# An Acidic Helical Surface and Its Polar Loop: An Antibody Fv against a Bacterial XRE Family Regulator

How does an antibody hold a surface that is acidic on its helices, polar along a loop and greasy only in patches? Charged groups need partners of opposite charge, exposed backbone needs hydrogen bonds, and the small hydrophobic patches need side chains that cover them. The target is an XRE family transcriptional regulator from Bacteria, one of a family of helix-turn-helix DNA-binding proteins. The structures here are models, and each verdict on binding rests on a predicted score for the interface, not on an experiment.

Target sequence: MPSKLIPAVAETVKSLRKSSGLTQEELAAAAELDRTYISGIERGVRNVSLSSIEKLSNALSMTLPDFFDELRNVLIQRDAD

Starting Fv, VH then VL: VH: EVQLVQSGAEVKKPGASVKVSCKASGYTYNINWVYWVRQAPGQGLEWIGEIHILISKTNFNEKFKSRATLTVDTSTSTAYLELSSLRSEDTAVYYCARDLFLSYWGQGTLVTVSS VL: DIQMTQSPSSLSASVGDRVTITCKASQNIDRNLAWFQQKPGKAPKGLIRSANILQSGVPSRFSGSGSGTDFTLTISSLQPEDFATYYCQQKDEIPMTFGQGTKVEIK

Modelled complex:
């Protein structure tokens, strides 16, 4: 069964980064992560760690519940398609 | 609770500059974005620009780019908007807002530009 | 720039009414739409983000729907504190833009 979560996280991170007006390099700098790690997340080829989600949420000026609400919304939308 | 407290009302003549402050208090997590939005009397909301504190990046509405300067003093948790070459159409309430979703807003600062 | 067109520009309603406000984007903005409430003399307050996610502390009588270009804010049973002006807002691309507003008045 293909993963549902990895592509949903990819879409969520990409959408939030674009809404913030940040490039992948800028988000990486703000989150103290490598740009290639951000790129891998957004391409759906990396299984993101929980600690990286915390760094990303902080860099995006979001609480963790707000980040997971966005992810939940993406999962719901993808299931409807 | 996050509180954004802005500086008081200003009256300016055309050609002058104004500097509006926005101080954050009561905040317990990292504050990475400050957005600036204005509202002319009886009008809607207009985005001026934003500043990303961690990477010191600014984005501007092209309408204001040549006249607006955004800065942050992290030691006092205070953001600033400076708008130069003021005109009568710049009369508005100026708001600061925080976080990615503009969840926290200052009380607004009325700037009146009149000759 | 992305233009956001709200309708109606104003409406009159009674407490308990179901109120619907629409917002149309000039191009596809996916779900990158928010709704704000503003009362006279006050700053705007966030209601809905990402088209349908309720902001913290916002009553469940508020809901949002839509994606792409057509979006709706619904108040299922209008309360006295809901008389205000409502704005939609896109953050799909710079510049961030707002609708012209919809004033909800007491009948």
């Amino acid at each position: 069964m293909p993963s549902k979560l990895i592509p949903a996280v990819a879409e969520t991170v990409k959408s939030l980064r674009k809404s913030s007006g940040l490039t992948q390099e800028e988000l990486a700098a703000a989150a103290e992560l490598d740009r290639t790690y951000i790129s891998g997340i957004e391409r759906g080829v990396r299984n993101v760690s929980l600690s990286s989600i915390e760094k990303l949420s902080n860099a995006l000026s979001m609480t963790l519940p707000d980040f997971f609400d966005e992810l939940r919304n993406v999962l719901i939308q993808r299931d409807a398609d | 609770e996050v509180q954004l407290v802005q500086s008081g009302a200003e009256v300016k003549k055309p050609g002058a500059s104004v500097k509006v402050s926005c101080k954050a208090s009561g905040y317990t997590y990292n504050i990475n974005w400050v957005y600036w939005v204005r509202q002319a009397p009886g009008q809607g909301l207009e985005w001026i620009g934003e500043i990303h504190i961690l990477i010191s990046k600014t984005n501007f509405n092209e309408k204001f780019k040549s006249r607006a300067t955004l800065t942050v003093d992290t030691s006092t948790s205070t953001a600033y908007l400076e708008l130069s070459s003021l005109r009568s159409e710049d009369t508005a309430v100026y708001y600061c807002a925080r976080d990615l979703f503009l969840s926290y807003w200052g009380q607004g600062t009325l700037v009146t530009v009149s000759s | 720039d992305i233009q956001m067109t709200q309708s109606p520009s104003s409406l009159s309603a009674s407490v308990g009414d179901r109120v619907t406000i629409t917002c149309k984007a000039s191009q596809n903005i996916d779900r990158n739409l928010a709704w704000f409430q503003q009362k006279p003399g006050k700053a705007p307050k966030g209601l809905i983000r990402s088209a349908n996610i309720l902001q913290s502390g916002v009553p469940s009588r508020f809901s949002g729907s839509g994606s792409g270009t057509d979006f709706t804010l619904t108040i299922s049973s209008l309360q006295p504190e809901d008389f205000a002006t409502y704005y939609c807002q896109q953050k799909d691309e710079i510049p961030m833009t707002f609708g012209q507003g919809t004033k909800v008045e007491i009948k």

Residues are numbered sequentially along each chain shown. In the starting model, VH K57 forms a salt bridge with target E26, while VL R49, a framework residue, does the same with target D66, D69 and E70. Between these charged anchors, VH W33 packs against target S20, L22 and S61, and VH F101 against target M62 and E70.

## The end of CDR-L3

The first variant carries a single substitution, VL I94R. I94 sits in CDR-L3 and makes no steady contact with the target. The variant is predicted to be advantageous, scoring plainly above the start, and becomes the current lead. The R94 side chain now hydrogen-bonds to the backbone of target S19 and S20, which isoleucine cannot do; that is the likely source of the gain. Nearby, VL D92 also forms a salt bridge with target K18.

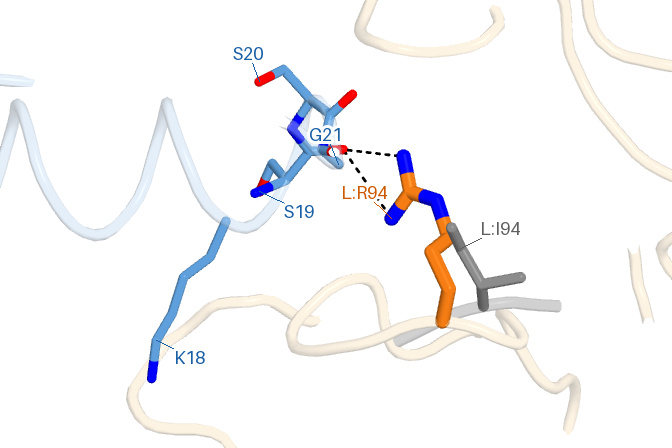
VL I94R, with the old side chain in gray, the new one in orange and target residues K18, S19, S20 and G21 in blue. Dashes in these pictures mark polar contacts in a single prediction; the text follows the consensus of the predictions, so the two can differ.

## CDR-H3, CDR-H1 and the light-chain loops

The next variant joins VH F101I + VL R31S + VL I53V. In the current lead, F101 in CDR-H3 packs on target L16 and M62, R31 in CDR-L1 only grazes Q77, and I53 in CDR-L2 packs on E70 and N73. Together the substitutions are predicted to be severely damaging, and the lead stands. I101 still reaches L16 and M62, but V53 and S31 hold no steady contact. The smaller side chains probably cover the target less well, though the share of each cannot be separated.

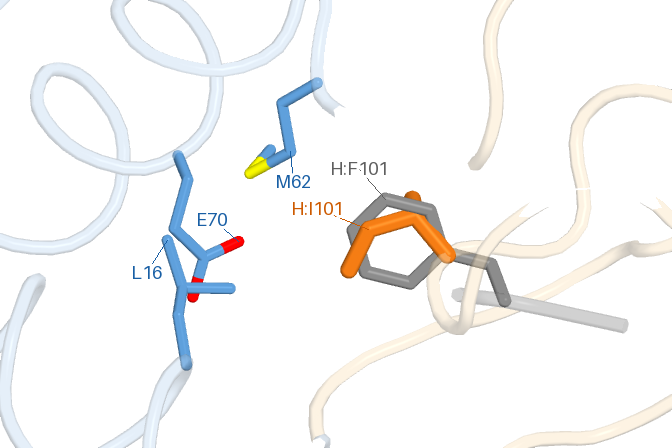
VH F101I, shown with target residues L16, M62 and E70.

VH Y29M + VH N30K + VL D92N comes next. Y29 packs on target T63, N30 lies loosely near S61 and M62, and D92 pairs with K18. This variant is predicted to be tolerated, scoring about level with the lead, which is kept. M29 and K30 find no steady contact, and N92, lacking the negative charge, is left only loosely near K18. The contacts given up may be worth little to the predicted score.

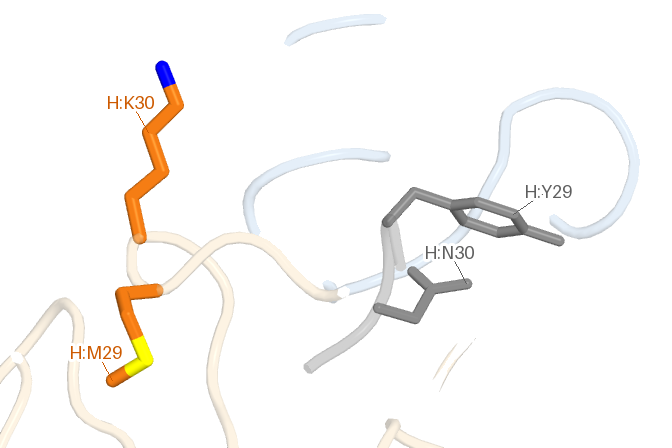
VH Y29M and N30K, with the old binder laid onto the new pose and no target residue close enough to be drawn.

In VH I55L + VL I53S + VL R94Y, the first position belongs to CDR-H2, where I55 packs on target A30. I53 packs on E70 and N73, and R94 holds the backbone of S19 and S20. The combination scores far below the current lead, which does not change. L55 packs on E26 instead, S53 replaces packing with a hydrogen bond to N73, and Y94 packs on G21 without recovering the backbone bonds. Losing those bonds is a plausible part of the fall, but three substitutions share it.

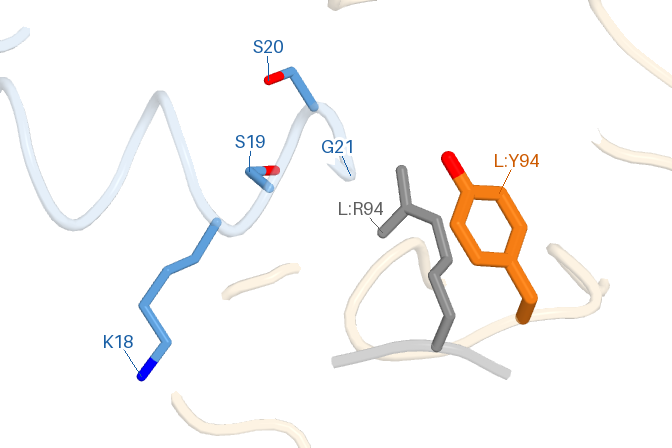
VL R94Y, shown with target residues K18, S19, S20 and G21.

VL R94D tests the same position alone, replacing the arginine that bonds to the backbone of target S19 and S20. It is predicted to be damaging, plainly though not drastically, and R94 is retained. D94 makes no steady contact, even though VL R49 regains a salt bridge with target D69. With no other substitution involved, the lost backbone hydrogen bonds are the likeliest reason.

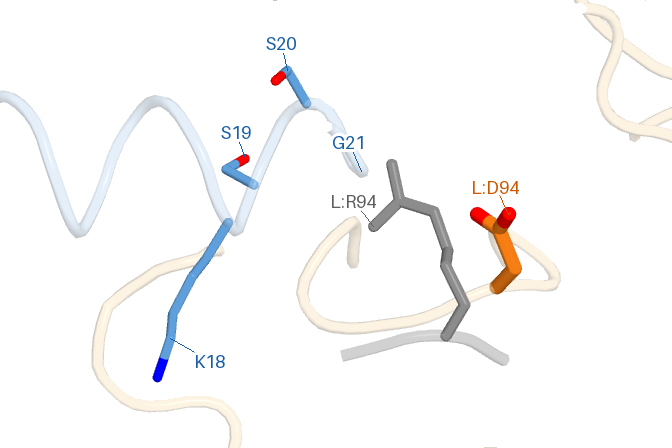
VL R94D, shown with target residues K18, S19, S20 and G21.

VH F101L + VL R94L places leucine at two positions: F101, packed on target L16 and M62, and R94, bonded to the backbone of S19 and S20. The predicted score drops far below that of the lead, so neither substitution is kept. L101 still packs on M62 but loses L16, while L94 touches nothing steadily. Leucine offers neither the aromatic ring of phenylalanine nor the polar group of arginine, so either loss, or both, could be responsible.

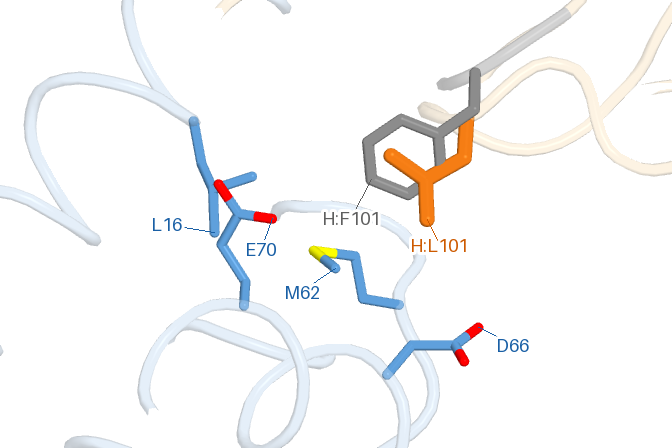
VH F101L, shown with target residues L16, M62, D66 and E70.

## Around CDR-H3, CDR-H2 and CDR-L2

VH D99G removes a charged side chain from CDR-H3. D99 has no steady contact with the target. The variant is predicted to be tolerated, with a score much like the lead's, and D99 stays. G99 is equally free of contacts, which fits the flat result, although VH N59 gains a hydrogen bond to the backbone of target G21.

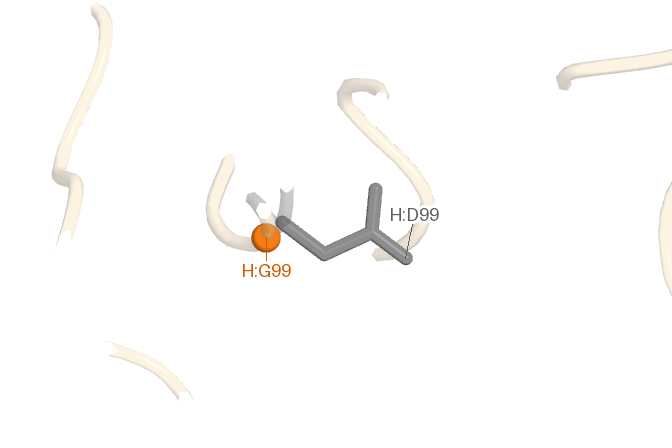
VH D99G, with no target residue close enough to be drawn.

VH F101V + VL R94Y returns to two familiar positions: F101 against target L16 and M62, and R94 on the backbone of S19 and S20. The pair is predicted to be severely damaging, and the lead is unchanged. Here the model does not settle on a reliable placement for V101 or Y94, so their contacts cannot explain the result in detail.

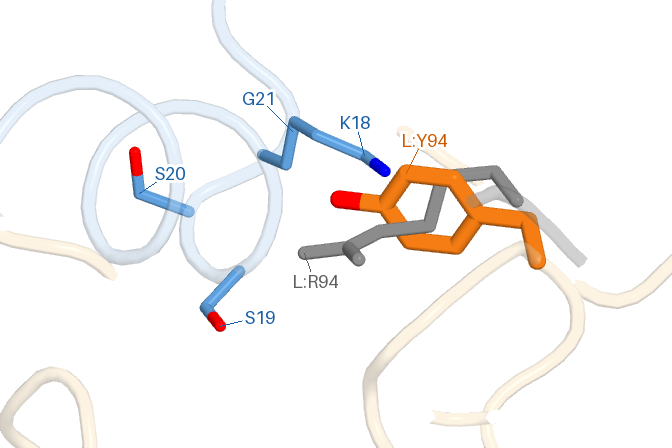
VL R94Y in the variant that also carries VH F101V, shown with target residues K18, S19, S20 and G21.

VH N59Y + VL S50R enlarges one residue in CDR-H2 and one in CDR-L2. N59 lies loosely near target G21, and S50 hydrogen-bonds to E70. The variant scores below the current lead, which is kept. Yet R50 gains both packing and a salt bridge with E70, while Y59 lies only loosely near E26. Elsewhere, the bonds from VH K57 to the backbone of G21, VL N52 to N73 and VL D92 to K18 disappear. These losses may outweigh the new charge pair, but the contacts do not settle the matter.

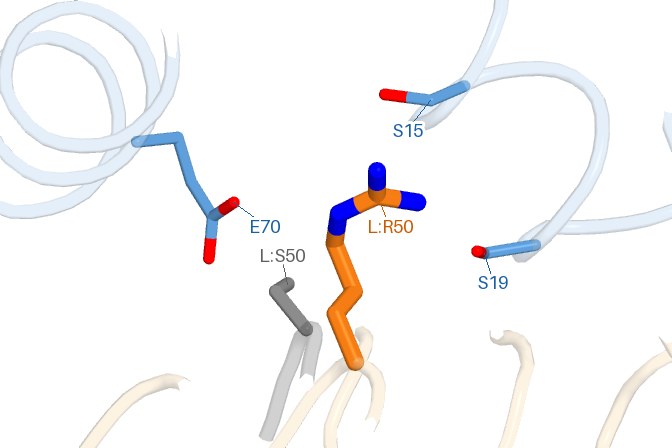
VL S50R, shown with target residues S15, S19 and E70.

VH N30D + VL S50L pairs a new negative charge in CDR-H1 with a greasy side chain in CDR-L2. N30 is loosely near target S61 and M62, and S50 bonds to E70. The outcome is neutral: the variant is predicted to be tolerated, and the lead remains. D30 has no steady contact, while L50 turns to packing on S15. Contacts come and go elsewhere too, including the loss of the VL R49 salt bridge with D66, and these changes may offset one another.

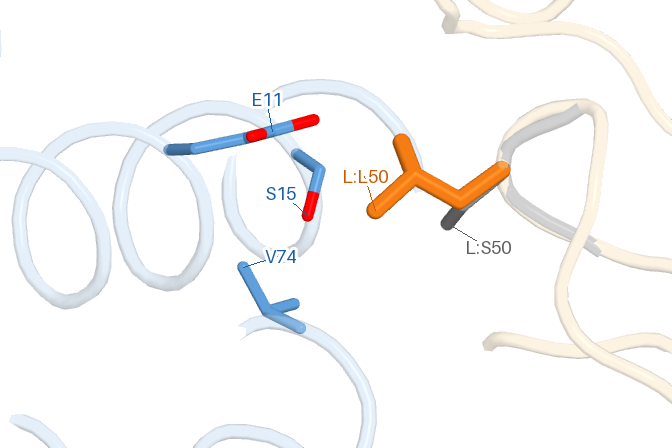
VL S50L, with the old binder laid onto the new pose and target residues E11, S15 and V74 drawn.

VH S56L puts a larger, hydrophobic side chain in CDR-H2, where S56 makes no steady contact with the target. The predicted score is essentially unchanged, and S56 stays. L56 finds no steady contact either, so there is little at the interface to move the score.

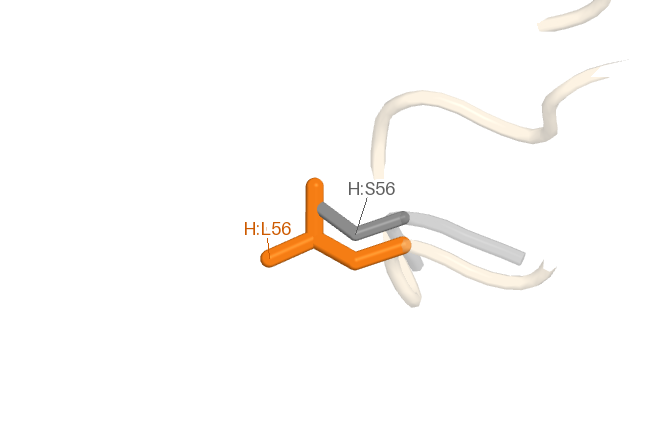
VH S56L, with no target residue close enough to be drawn.

## CDR-L1, the light-chain framework and CDR-H1

VH E50D + VL N32V + VL R49Y spans both chains. E50 in CDR-H2 lies loosely near target S20, N32 in CDR-L1 loosely near S15, K18 and S19, and R49 forms salt bridges with D66 and E70. This variant is predicted to be severely damaging; all three original residues are retained. The binder shifts on the target, and Y49 keeps only packing and a hydrogen bond with E70. Losing a positive charge beside acidic residues is a likely contributor, but the shift and the other substitutions prevent a firm assignment.

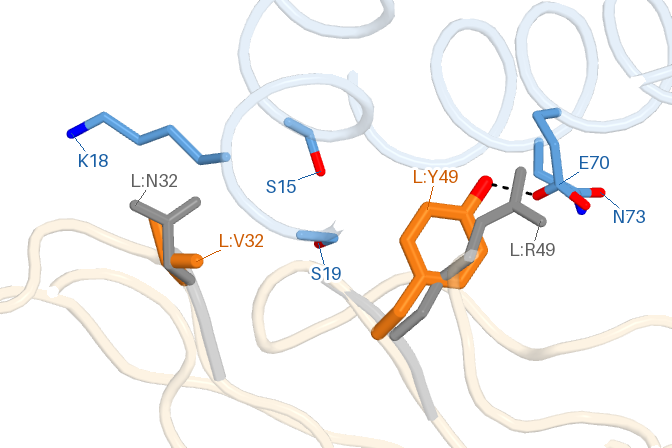
VL R49Y and N32V, with the old binder laid onto the new pose and target residues S15, K18, S19, E70 and N73 drawn.

VH Y29E + VH I31L + VL N32W again combines both chains. Y29 packs on target T63, I31 has no steady contact, and N32 is loosely near S15, K18 and S19. The trio scores above the current lead by a plain margin and replaces it, so E29, L31 and W32 are carried forward with R94. W32 now packs on S15, L16 and S19, and VH N30 bonds to the backbone of M62. E29 and L31 make only loose contacts. The broad aromatic surface of W32 may help, but the trio is untested in parts.

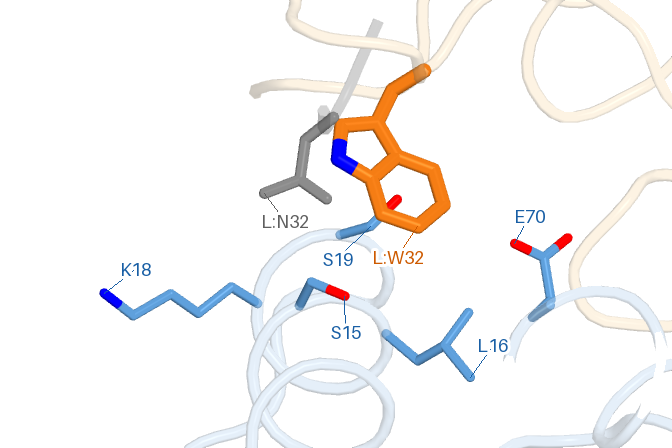
VL N32W, shown with target residues S15, L16, K18, S19 and E70.

## The hydrophobic centre of the heavy chain

VH F101N tests the CDR-H3 phenylalanine by itself. In the new lead, F101 packs on target M62 and E70. The substitution is predicted to be damaging, to a plain degree, and F101 is kept. N101 lies only loosely near M62 and D66, although VH L100 moves into packing on M62. The small polar side chain probably cannot replace the aromatic surface lost from this patch.

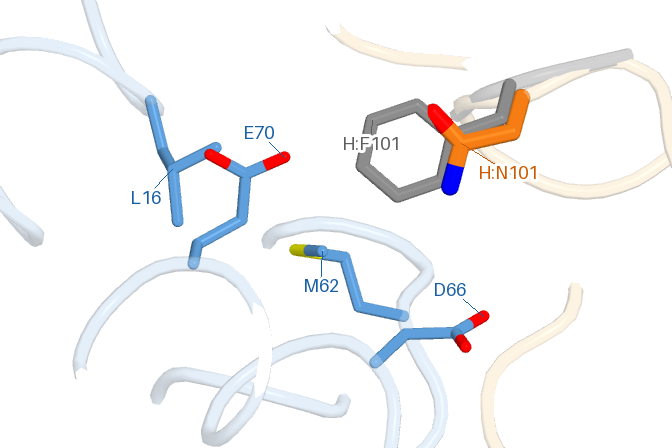
VH F101N, shown with target residues L16, M62, D66 and E70.

VH W33L + VH L102M changes CDR-H1 and CDR-H3. W33 packs on target L22 and S61, and its backbone bonds to S61; L102 has no steady contact. The pair is predicted to be advantageous, clearly scoring above the lead, and both substitutions are carried forward. L33 packs on S20 and S61 and keeps the backbone bond, while M102 still touches nothing steadily. VH K57 and N59 now bond to the backbone of G21, and VL R31 pairs with E11. Tryptophan's bulk may simply be unnecessary at position 33, though the pair does not isolate that effect.

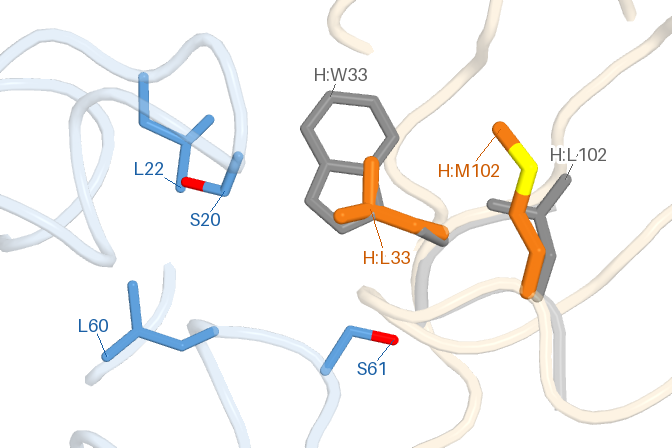
VH W33L and L102M, shown with target residues S20, L22, L60 and S61.

VH L31T + VH L33T makes CDR-H1 more polar. L31 is loosely near target S61, and L33 packs on S20 and S61 while its backbone bonds to S61. This variant is predicted to be tolerated, no better or worse than the current lead, so both leucines stay. T33 loses the packing but adds a side-chain hydrogen bond to S61, a trade that may leave the balance even.

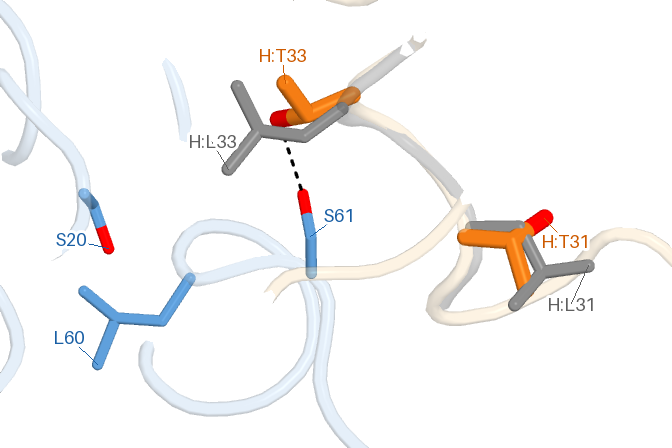
VH L33T and L31T, shown with target residues S20, L60 and S61.

The best design overall is therefore the lead carrying VL I94R, VH Y29E + VH I31L + VL N32W, and VH W33L + VH L102M. It is predicted to score far above the starting Fv.

Final Fv, VH then VL: VH: EVQLVQSGAEVKKPGASVKVSCKASGYTENLNLVYWVRQAPGQGLEWIGEIHILISKTNFNEKFKSRATLTVDTSTSTAYLELSSLRSEDTAVYYCARDLFMSYWGQGTLVTVSS VL: DIQMTQSPSSLSASVGDRVTITCKASQNIDRWLAWFQQKPGKAPKGLIRSANILQSGVPSRFSGSGSGTDFTLTISSLQPEDFATYYCQQKDERPMTFGQGTKVEIK

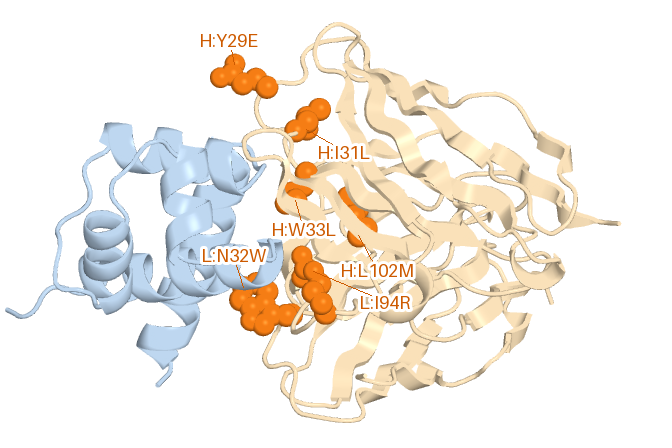
The whole final complex, with the target in pale blue, the binder in pale orange and the side chains that differ from the start as orange spheres.

## What this target wants from a binder

The predictions favor a long, polar arginine at VL 94, where it can bond to the backbone of target S19 and S20. Isoleucine and aspartate each score lower in direct comparisons, and the variants with tyrosine or leucine fall far, though always with other substitutions. At VH 101 they favor phenylalanine against the M62 patch. Asparagine alone is damaging, and isoleucine, leucine and valine appear only in combinations that score far lower.

The acidic side of the target, D66, D69 and E70, suits the positive charge of VL R49; its replacement by tyrosine coincides with a large loss, but not in isolation. VH K57 opposite E26 follows the same logic and is untested. More positive charge is not automatically better, since VL S50R pairs with E70 in a variant that scores lower.

Tryptophan at VL 32 and leucine at VH 33 both arrive in favorable combinations, so their own shares remain open. Threonine at VH 33 is tolerated together with L31T, which suggests that this spot accepts a modest side chain, greasy or polar. VL I53 is best left alone for now, because valine and serine there occur only in strongly damaging combinations. VH S56 and D99 tolerate the single changes tried, and VH N30 accepts lysine or aspartate in neutral combinations. The main things to avoid are giving up the backbone bonds of R94 or the aromatic surface of F101.